Client: The target is plasmid stabilization protein from Coriobacteriia.

Target sequence: MGRVMTTLKPVYRPRASYDIESVVAYIGHVLDSPNAARAWYEQMKGAVSLLCQNPDLGRPFEDDRLALKDRRSFLVGKYRLFYSYSADTLTVWRVVHTSQDMDDYALVDLVD

Starting binder: MKGLSKKEKRELLIIGFFVSIRIAKWGRKQGMSDEQIRELVEEKKKKANPKQKLVYQEILENFPLYMKKFNQIMDILGQ

Here is the predicted structure of the unmutated complex.
């Protein structure tokens, strides 16, 4: 069990920030759905807030190619948020569409 | 590549938009005006290979719209 009753501080890795911006841009422009882009972004922020209060809610993420065992994932609409946490910090590593396989290139960004 | 299919044209517009977001974000961080950002895209186009030139040309042809969309995205993100 991670830290209980302690609200963690969210920290976004640069690639995670890029991922989030890309999702908002895709929904807002490519799908021509700015209201949906805003709704998704609010849902993403709500999910991070929830995880900061309850960091074990996400599923453990395990992959033989990744030596680290502290990565977890959480669904936000059609996207999966990859994160880890420590005593006082929740770190967001990536935000990836659920249809996208985690290949070797994507795994590189889970380690920094 | 004036002979682009409908699908290829759509892909070019999508790529151009995402490239424009990156250039605009970097330029705003440097304190650049929209016109200075446009000038930067012009300079990148001059040095680009033929495939990249198509991307930069699409950005220039849609520049007011892409900057408007960029502003909307930054607003959603709380910038």
């Amino acid at each position: 069990m991670g830290r209980v009753m302690t609200t963690l501080k969210p920290v976004y890795r640069p690639r995670a920030s890029y991922d989030i911006e890309s999702v908002v841009a895709y929904i807002g422009h490519v799908l021509d759905s700015p209201n949906a882009a805003r709704a998704w972004y609010e849902q993403m922020k709500g999910a991070v807030s929830l995880l900061c209060q309850n960091p074990d809610l996400g599923r453990p993420f395990e992959d033989d190619r990744l030596a680290l065992k502290d990565r977890r994932s959480f669904l936000v609409g059609k996207y999966r948020l990859f994160y880890s946490y420590s005593a006082d910090t929740l770190t967001v590593w990536r935000v990836v569409h659920t249809s996208q396989d985690m290949d070797d290139y994507a795994l590189v960004d889970l380690v920094d | 590549m004036k002979g682009l299919s409908k699908k290829e044209k759509r892909e070019l517009l999508i790529i151009g938009f995402f490239v424009s977001i990156r250039i605009a974000k970097w330029g705003r961080k440097q304190g650049m005006s929209d016109e200075q950002i446009r000038e930067l895209v012009e300079e990148k186009k001059k040095k680009a290979n033929p495939k990249q030139k198509l991307v930069y040309q699409e950005i220039l042809e849609n520049f007011p719209l892409y900057m408007k969309k960029f502003n909307q995205i930054m607003d959603i993100l709380g910038q």

All structures and binding effects here are computed, not measured.

How does the first candidate fare, with binder leucine 13 to aspartate and isoleucine 21 to leucine?

Consultant: Predicted affinity is much higher, so this becomes the reference, the design that new mutations are made on and compared with. Neither original residue, both in the binder's first helix, keeps steady contact with the target. Now Asp13 hydrogen bonds to target His29, while Leu21 grazes target Ala25. Binder Tyr66 also settles against His29 and binder Lys69 hydrogen bonds to it, although binder Phe18 loses target Val30. A polar partner for the histidine is a plausible benefit, but this candidate cannot separate the two mutations.

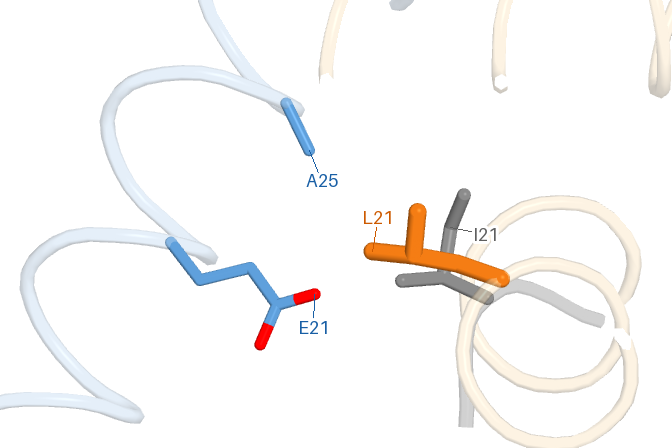
Isoleucine 21 to leucine near target Glu21 and Ala25, with the old side chain gray, the new one orange and target residues blue. Throughout, dashed lines are the polar contacts of just the one model drawn; only those that persist from model to model count as bonds in the text.

Client: What about isoleucine 76 to glutamine?

Consultant: Predicted affinity is much lower, and the reference stays. Ile76, in the binder's third helix, nestles against target Val24, Ala37, Arg38 and Tyr41. With glutamine there is no reliable predicted pose. A polar amide probably suits this largely hydrophobic patch poorly.

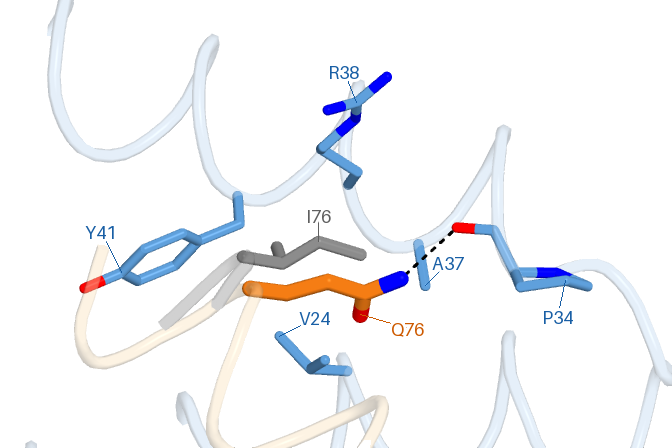
Isoleucine 76 to glutamine, with target Val24, Pro34, Ala37, Arg38 and Tyr41.

Client: And serine 20 to phenylalanine?

Consultant: This candidate has higher predicted affinity and becomes the reference. Neither side chain at this first-helix position touches the target steadily, and binder Arg22 loses a hydrogen bond to target Ser22. The contacts do not explain the gain.

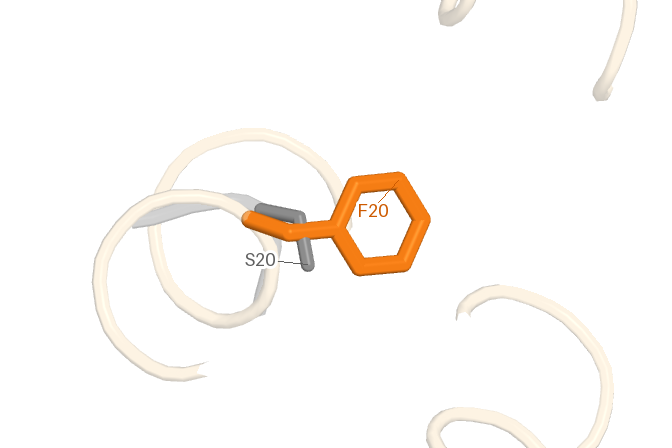
Serine 20 to phenylalanine, with no target residue close enough to draw.

Client: What happens with aspartate 13 to leucine plus lysine 25 to arginine?

Consultant: The pair gives much lower predicted affinity and is dropped. Binder Arg25 preserves lysine's salt bridge to target Glu21 and adds packing there, but Leu13 cannot hydrogen bond to target His29. Binder Tyr66 also loses His29, and binder Lys69 loses its salt bridge to target Asp32. Together with the first candidate, this suggests Asp13 matters, though arginine could share the blame.

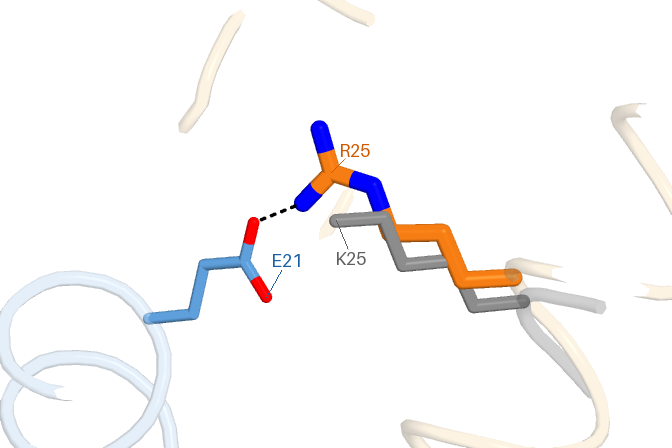
Lysine 25 to arginine beside target Glu21.

Client: How does lysine 69 to serine do?

Consultant: Predicted affinity is higher, and Ser69 joins the reference. This third-helix position gives up its salt bridge to target Asp32, but still hydrogen bonds to target His29 and now rests against it. Binder Leu65 gains contact with His29 too, and binder Gln72 with target Pro34. The smaller side chain may let the helix fit more snugly.

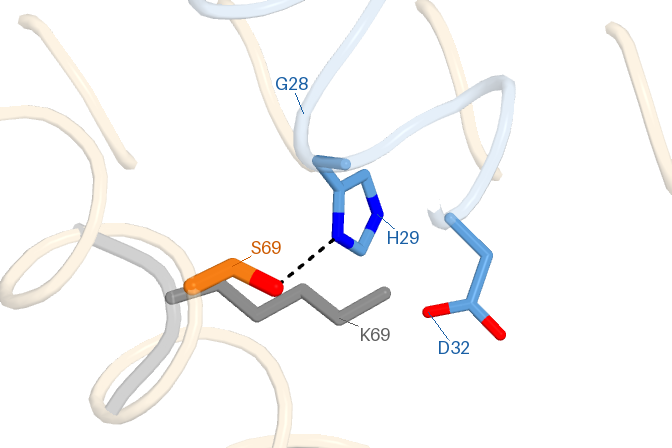
Lysine 69 to serine, with target Gly28, His29 and Asp32.

Client: What of glutamate 58 to glutamine with leucine 65 to phenylalanine?

Consultant: Predicted affinity is about the same, so neither is kept. Binder position 58 has no lasting target contact in either form. Phe65 lies against target His29 as leucine does, and the aromatic ring brings no evident advantage.

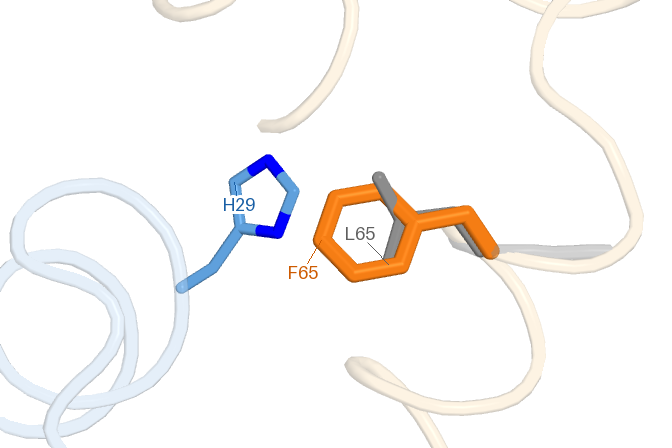
Leucine 65 to phenylalanine beside target His29.

Client: And glutamine 72 to serine?

Consultant: There is little change in predicted affinity, and the reference stands. Binder Gln72 leans on target Pro34, which the shorter serine hardly reaches. That contact seems to contribute little.

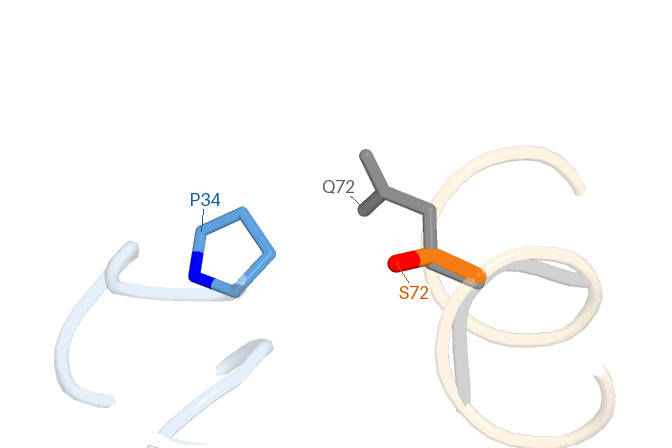
Glutamine 72 to serine beside target Pro34.

Client: What does phenylalanine 17 to proline do?

Consultant: It makes predicted affinity much lower, so Phe17 stays. Proline still meets target His29, as the phenyl ring does, but binder Asp13 and Leu65 lose their hold on that histidine, and binder Ile14 loses target Val30. Proline lacks the backbone hydrogen bond donor a helix relies on, so it probably distorts the first helix.

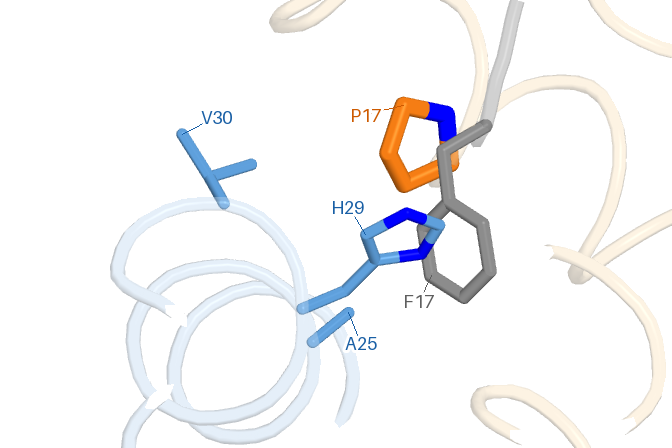
Phenylalanine 17 to proline, with target Ala25, His29 and Val30.

Client: How about glutamine 72 to glutamate?

Consultant: Predicted affinity is essentially unchanged, and Gln72 remains. Like serine, glutamate only brushes target Pro34. This binder position appears to tolerate either a shorter side chain or a negative charge.

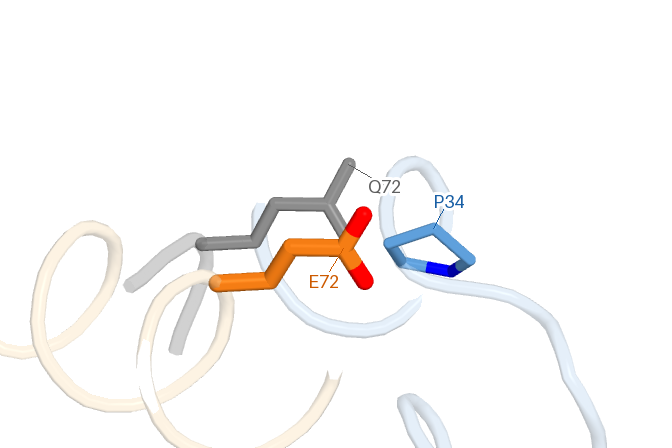
Glutamine 72 to glutamate beside target Pro34.

Client: What comes of phenylalanine 18 to leucine with isoleucine 76 to glutamine?

Consultant: Much lower predicted affinity results, and both are discarded. Binder Phe18 spans target Ser22, Ala25 and Tyr26, whereas leucine meets target Tyr18 and Ser22. Binder Gln76 retains target Arg38 but leaves Val24, Ala37 and Tyr41 for Pro34 and Asn35, hydrogen bonding to the latter.

The surrounding interface shifts too. Binder Ile73 trades target Val24 and Ala25 for Gly28, and binder Asp75 loses its salt bridge to target Arg38. The new contacts apparently cannot replace the lost hydrophobic packing. Since Gln76 alone is already very unfavorable, the cost of Leu18 is unclear.

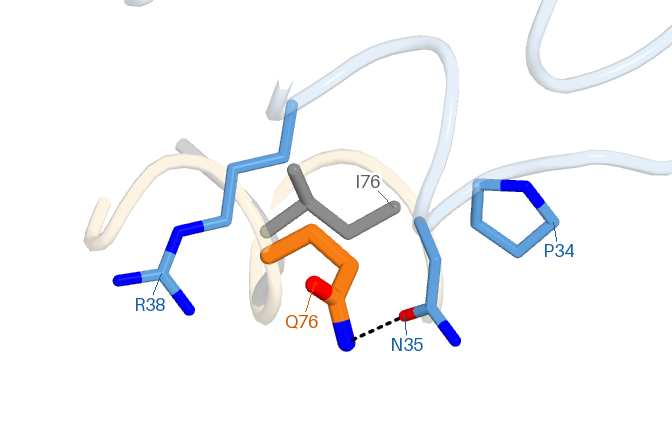
Isoleucine 76 to glutamine, with the old binder laid onto the new pose near target Pro34, Asn35 and Arg38.

Client: And aspartate 13 to threonine with phenylalanine 17 to leucine?

Consultant: Predicted affinity is much lower, leaving the reference in place. Binder Thr13 only skims target His29, without aspartate's hydrogen bond. Leu17 keeps contact with His29 and adds target Ala25, while target Tyr26 passes from binder Phe18 to Ile14. Losing the hydrogen bond, the aromatic ring beside the histidine, or both could account for the drop.

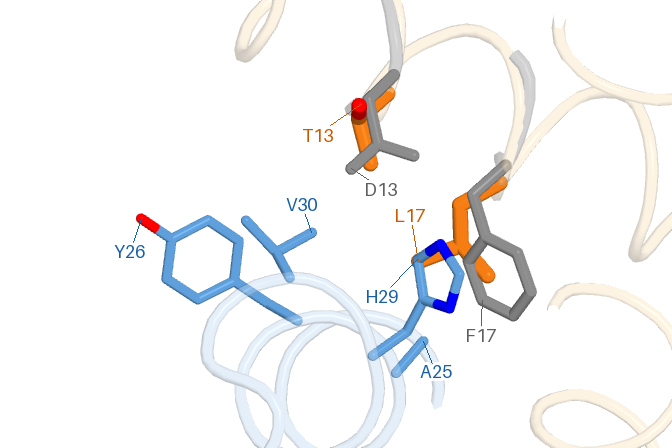
Phenylalanine 17 to leucine and aspartate 13 to threonine, with target Ala25, Tyr26, His29 and Val30.

Client: What about glutamine 79 to threonine?

Consultant: Predicted affinity hardly moves, and the mutation is not kept. Gln79, in the loop ending the binder, just grazes target Glu21. Threonine makes no steady contact, but there seems little to lose.

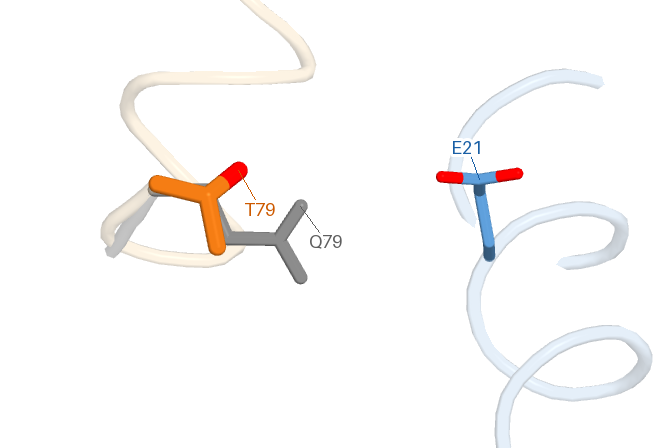
Glutamine 79 to threonine near target Glu21.

Client: How does isoleucine 15 to valine fare alongside glutamine 79 to asparagine?

Consultant: The candidate roughly matches the reference in predicted affinity and does not replace it. Binder position 15 has no stable target contact with either residue, and Asn79 gives up only the faint touch on target Glu21.

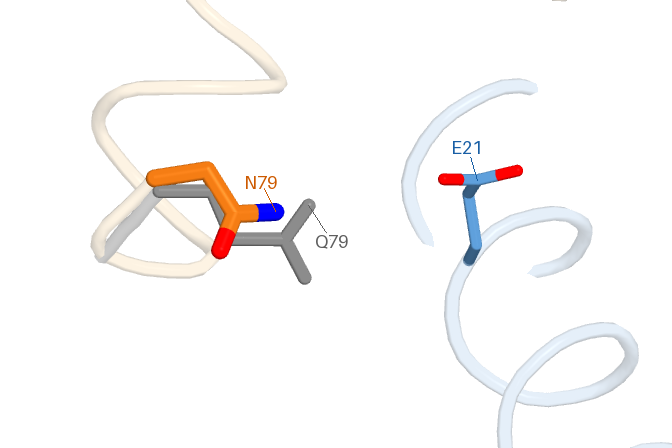
Glutamine 79 to asparagine near target Glu21.

Client: And aspartate 75 to glutamine?

Consultant: Predicted affinity stays about level, so Asp75 is retained. Its salt bridge to target Arg38 gives way to a glancing contact from the neutral glutamine. The bridge appears dispensable, perhaps because water competes well for both charges.

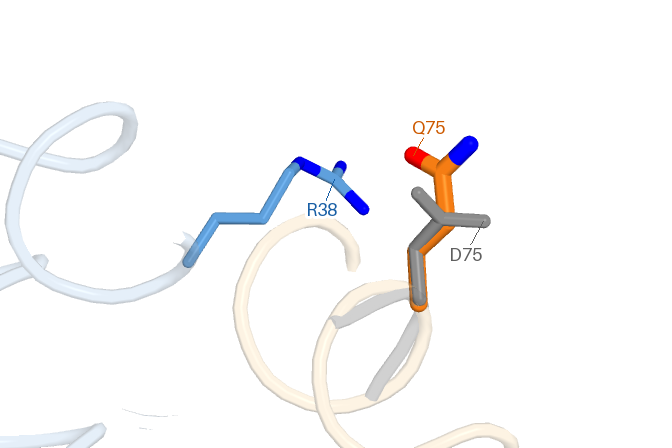
Aspartate 75 to glutamine beside target Arg38.

Client: What happens with isoleucine 73 to glutamate?

Consultant: Predicted affinity is far lower, and Ile73 stays. In the reference it covers target Val24 and Ala25, while the glutamate candidate cannot be placed with confidence. Burying a charge against those nonpolar side chains is probably costly.

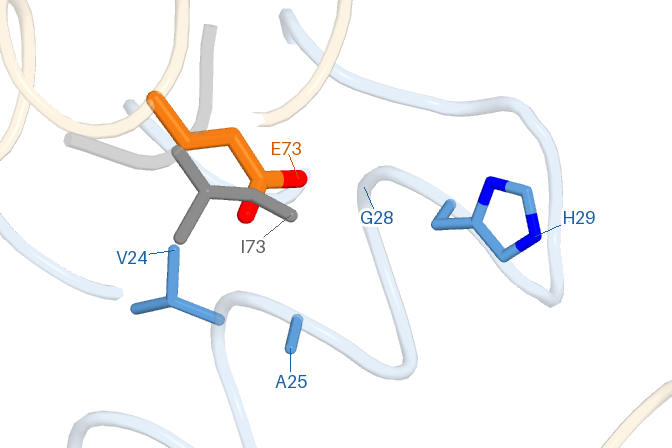
Isoleucine 73 to glutamate, laid onto the reference pose, with target Val24, Ala25, Gly28 and His29.

Client: What of isoleucine 14 to arginine plus glutamine 79 to valine?

Consultant: Together they leave predicted affinity about the same, and neither is carried forward. Binder Arg14 lies against target Tyr26 where isoleucine meets Val30, so one contact may substitute for the other. Val79 loses the slight contact with target Glu21.

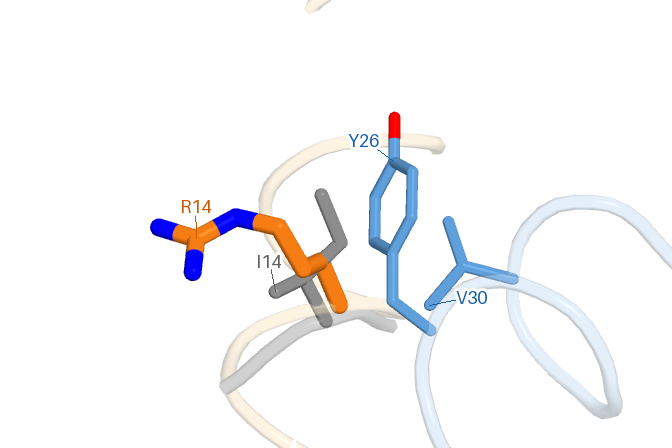
Isoleucine 14 to arginine, with target Tyr26 and Val30.

Client: How about phenylalanine 17 to isoleucine with leucine 77 to lysine?

Consultant: This candidate's predicted affinity is much lower, so the reference holds. There, binder Phe17 rests on target His29, and binder Leu77 on target Glu21, Val24 and Tyr41. No trustworthy pose emerges after the mutations. Removing the ring and putting a charge at a largely hydrophobic contact are both plausible causes, and neither is isolated.

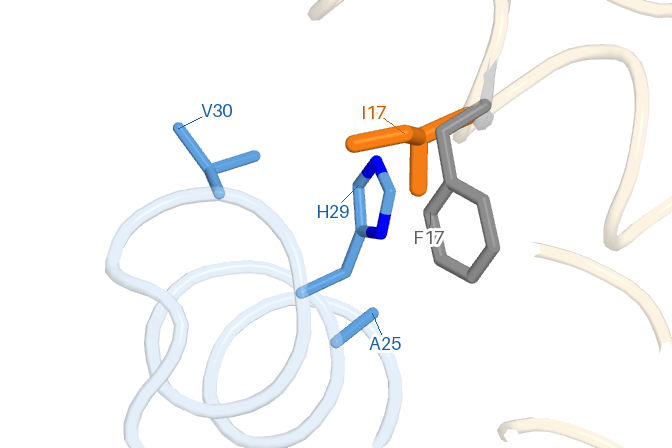
Phenylalanine 17 to isoleucine, laid onto the reference pose, with target Ala25, His29 and Val30.

Client: And arginine 10 to glutamate with isoleucine 73 to glutamate?

Consultant: Predicted affinity is far lower, and both are rejected. Binder Arg10 only skirts target Tyr26, Val30 and Leu31, whereas Ile73 sits against target Val24 and Ala25. The candidate has no dependable pose. Glu73 alone has the same result, so this reveals little about position 10.

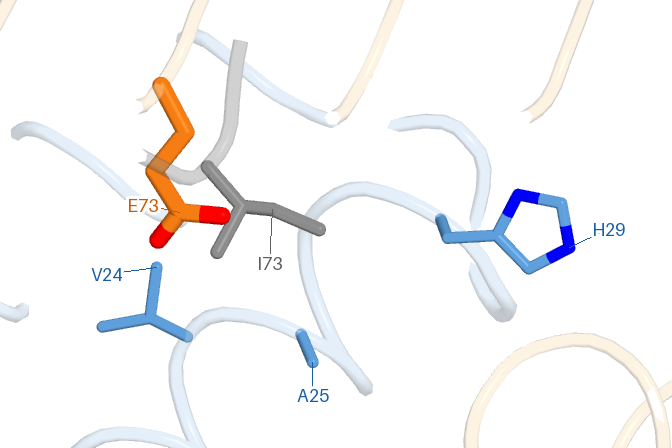
Isoleucine 73 to glutamate in the paired candidate, laid onto the reference pose, with target Val24, Ala25 and His29.

Client: Which design is best overall?

Consultant: The fifth candidate, which carries leucine 13 to aspartate, serine 20 to phenylalanine, isoleucine 21 to leucine and lysine 69 to serine. Its predicted affinity is much higher than the starting binder's, and its interface is confidently modelled.

Final sequence: MKGLSKKEKRELDIIGFFVFLRIAKWGRKQGMSDEQIRELVEEKKKKANPKQKLVYQEILENFPLYMKSFNQIMDILGQ

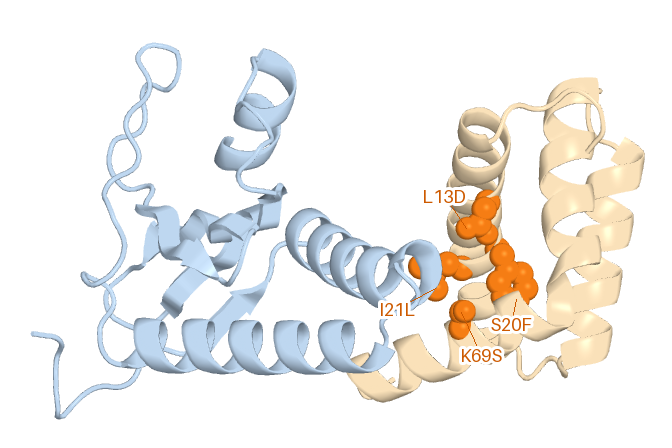
The whole final complex, with the target pale blue, the binder pale orange and side chains that differ from the start as orange spheres.

Client: What does this target want from a binder?

Consultant: The predictions favor hydrophobic side chains at binder Ile73 and Ile76, and probably Leu77, covering the target patch around Val24, Ala25, Ala37 and Tyr41. They also favor surrounding target His29, with a small hydrogen-bonding residue at binder position 69 and, judging from paired mutations, aspartate at 13 and an aromatic ring at 17. Binder Leu65 and Tyr66 complete that cluster, while Phe18 covers target Ser22, Ala25 and Tyr26. Binder Phe20 is favored for reasons the contacts do not show.

Binder positions 14, 15, 58, 65, 72, 75 and 79 tolerate the substitutions tried, and the salt bridges to target Asp32 and Arg38 appear optional. The predictions argue against proline within the first helix, giving up the Asp13 hydrogen bond, and placing polar or charged side chains over the target's hydrophobic patch.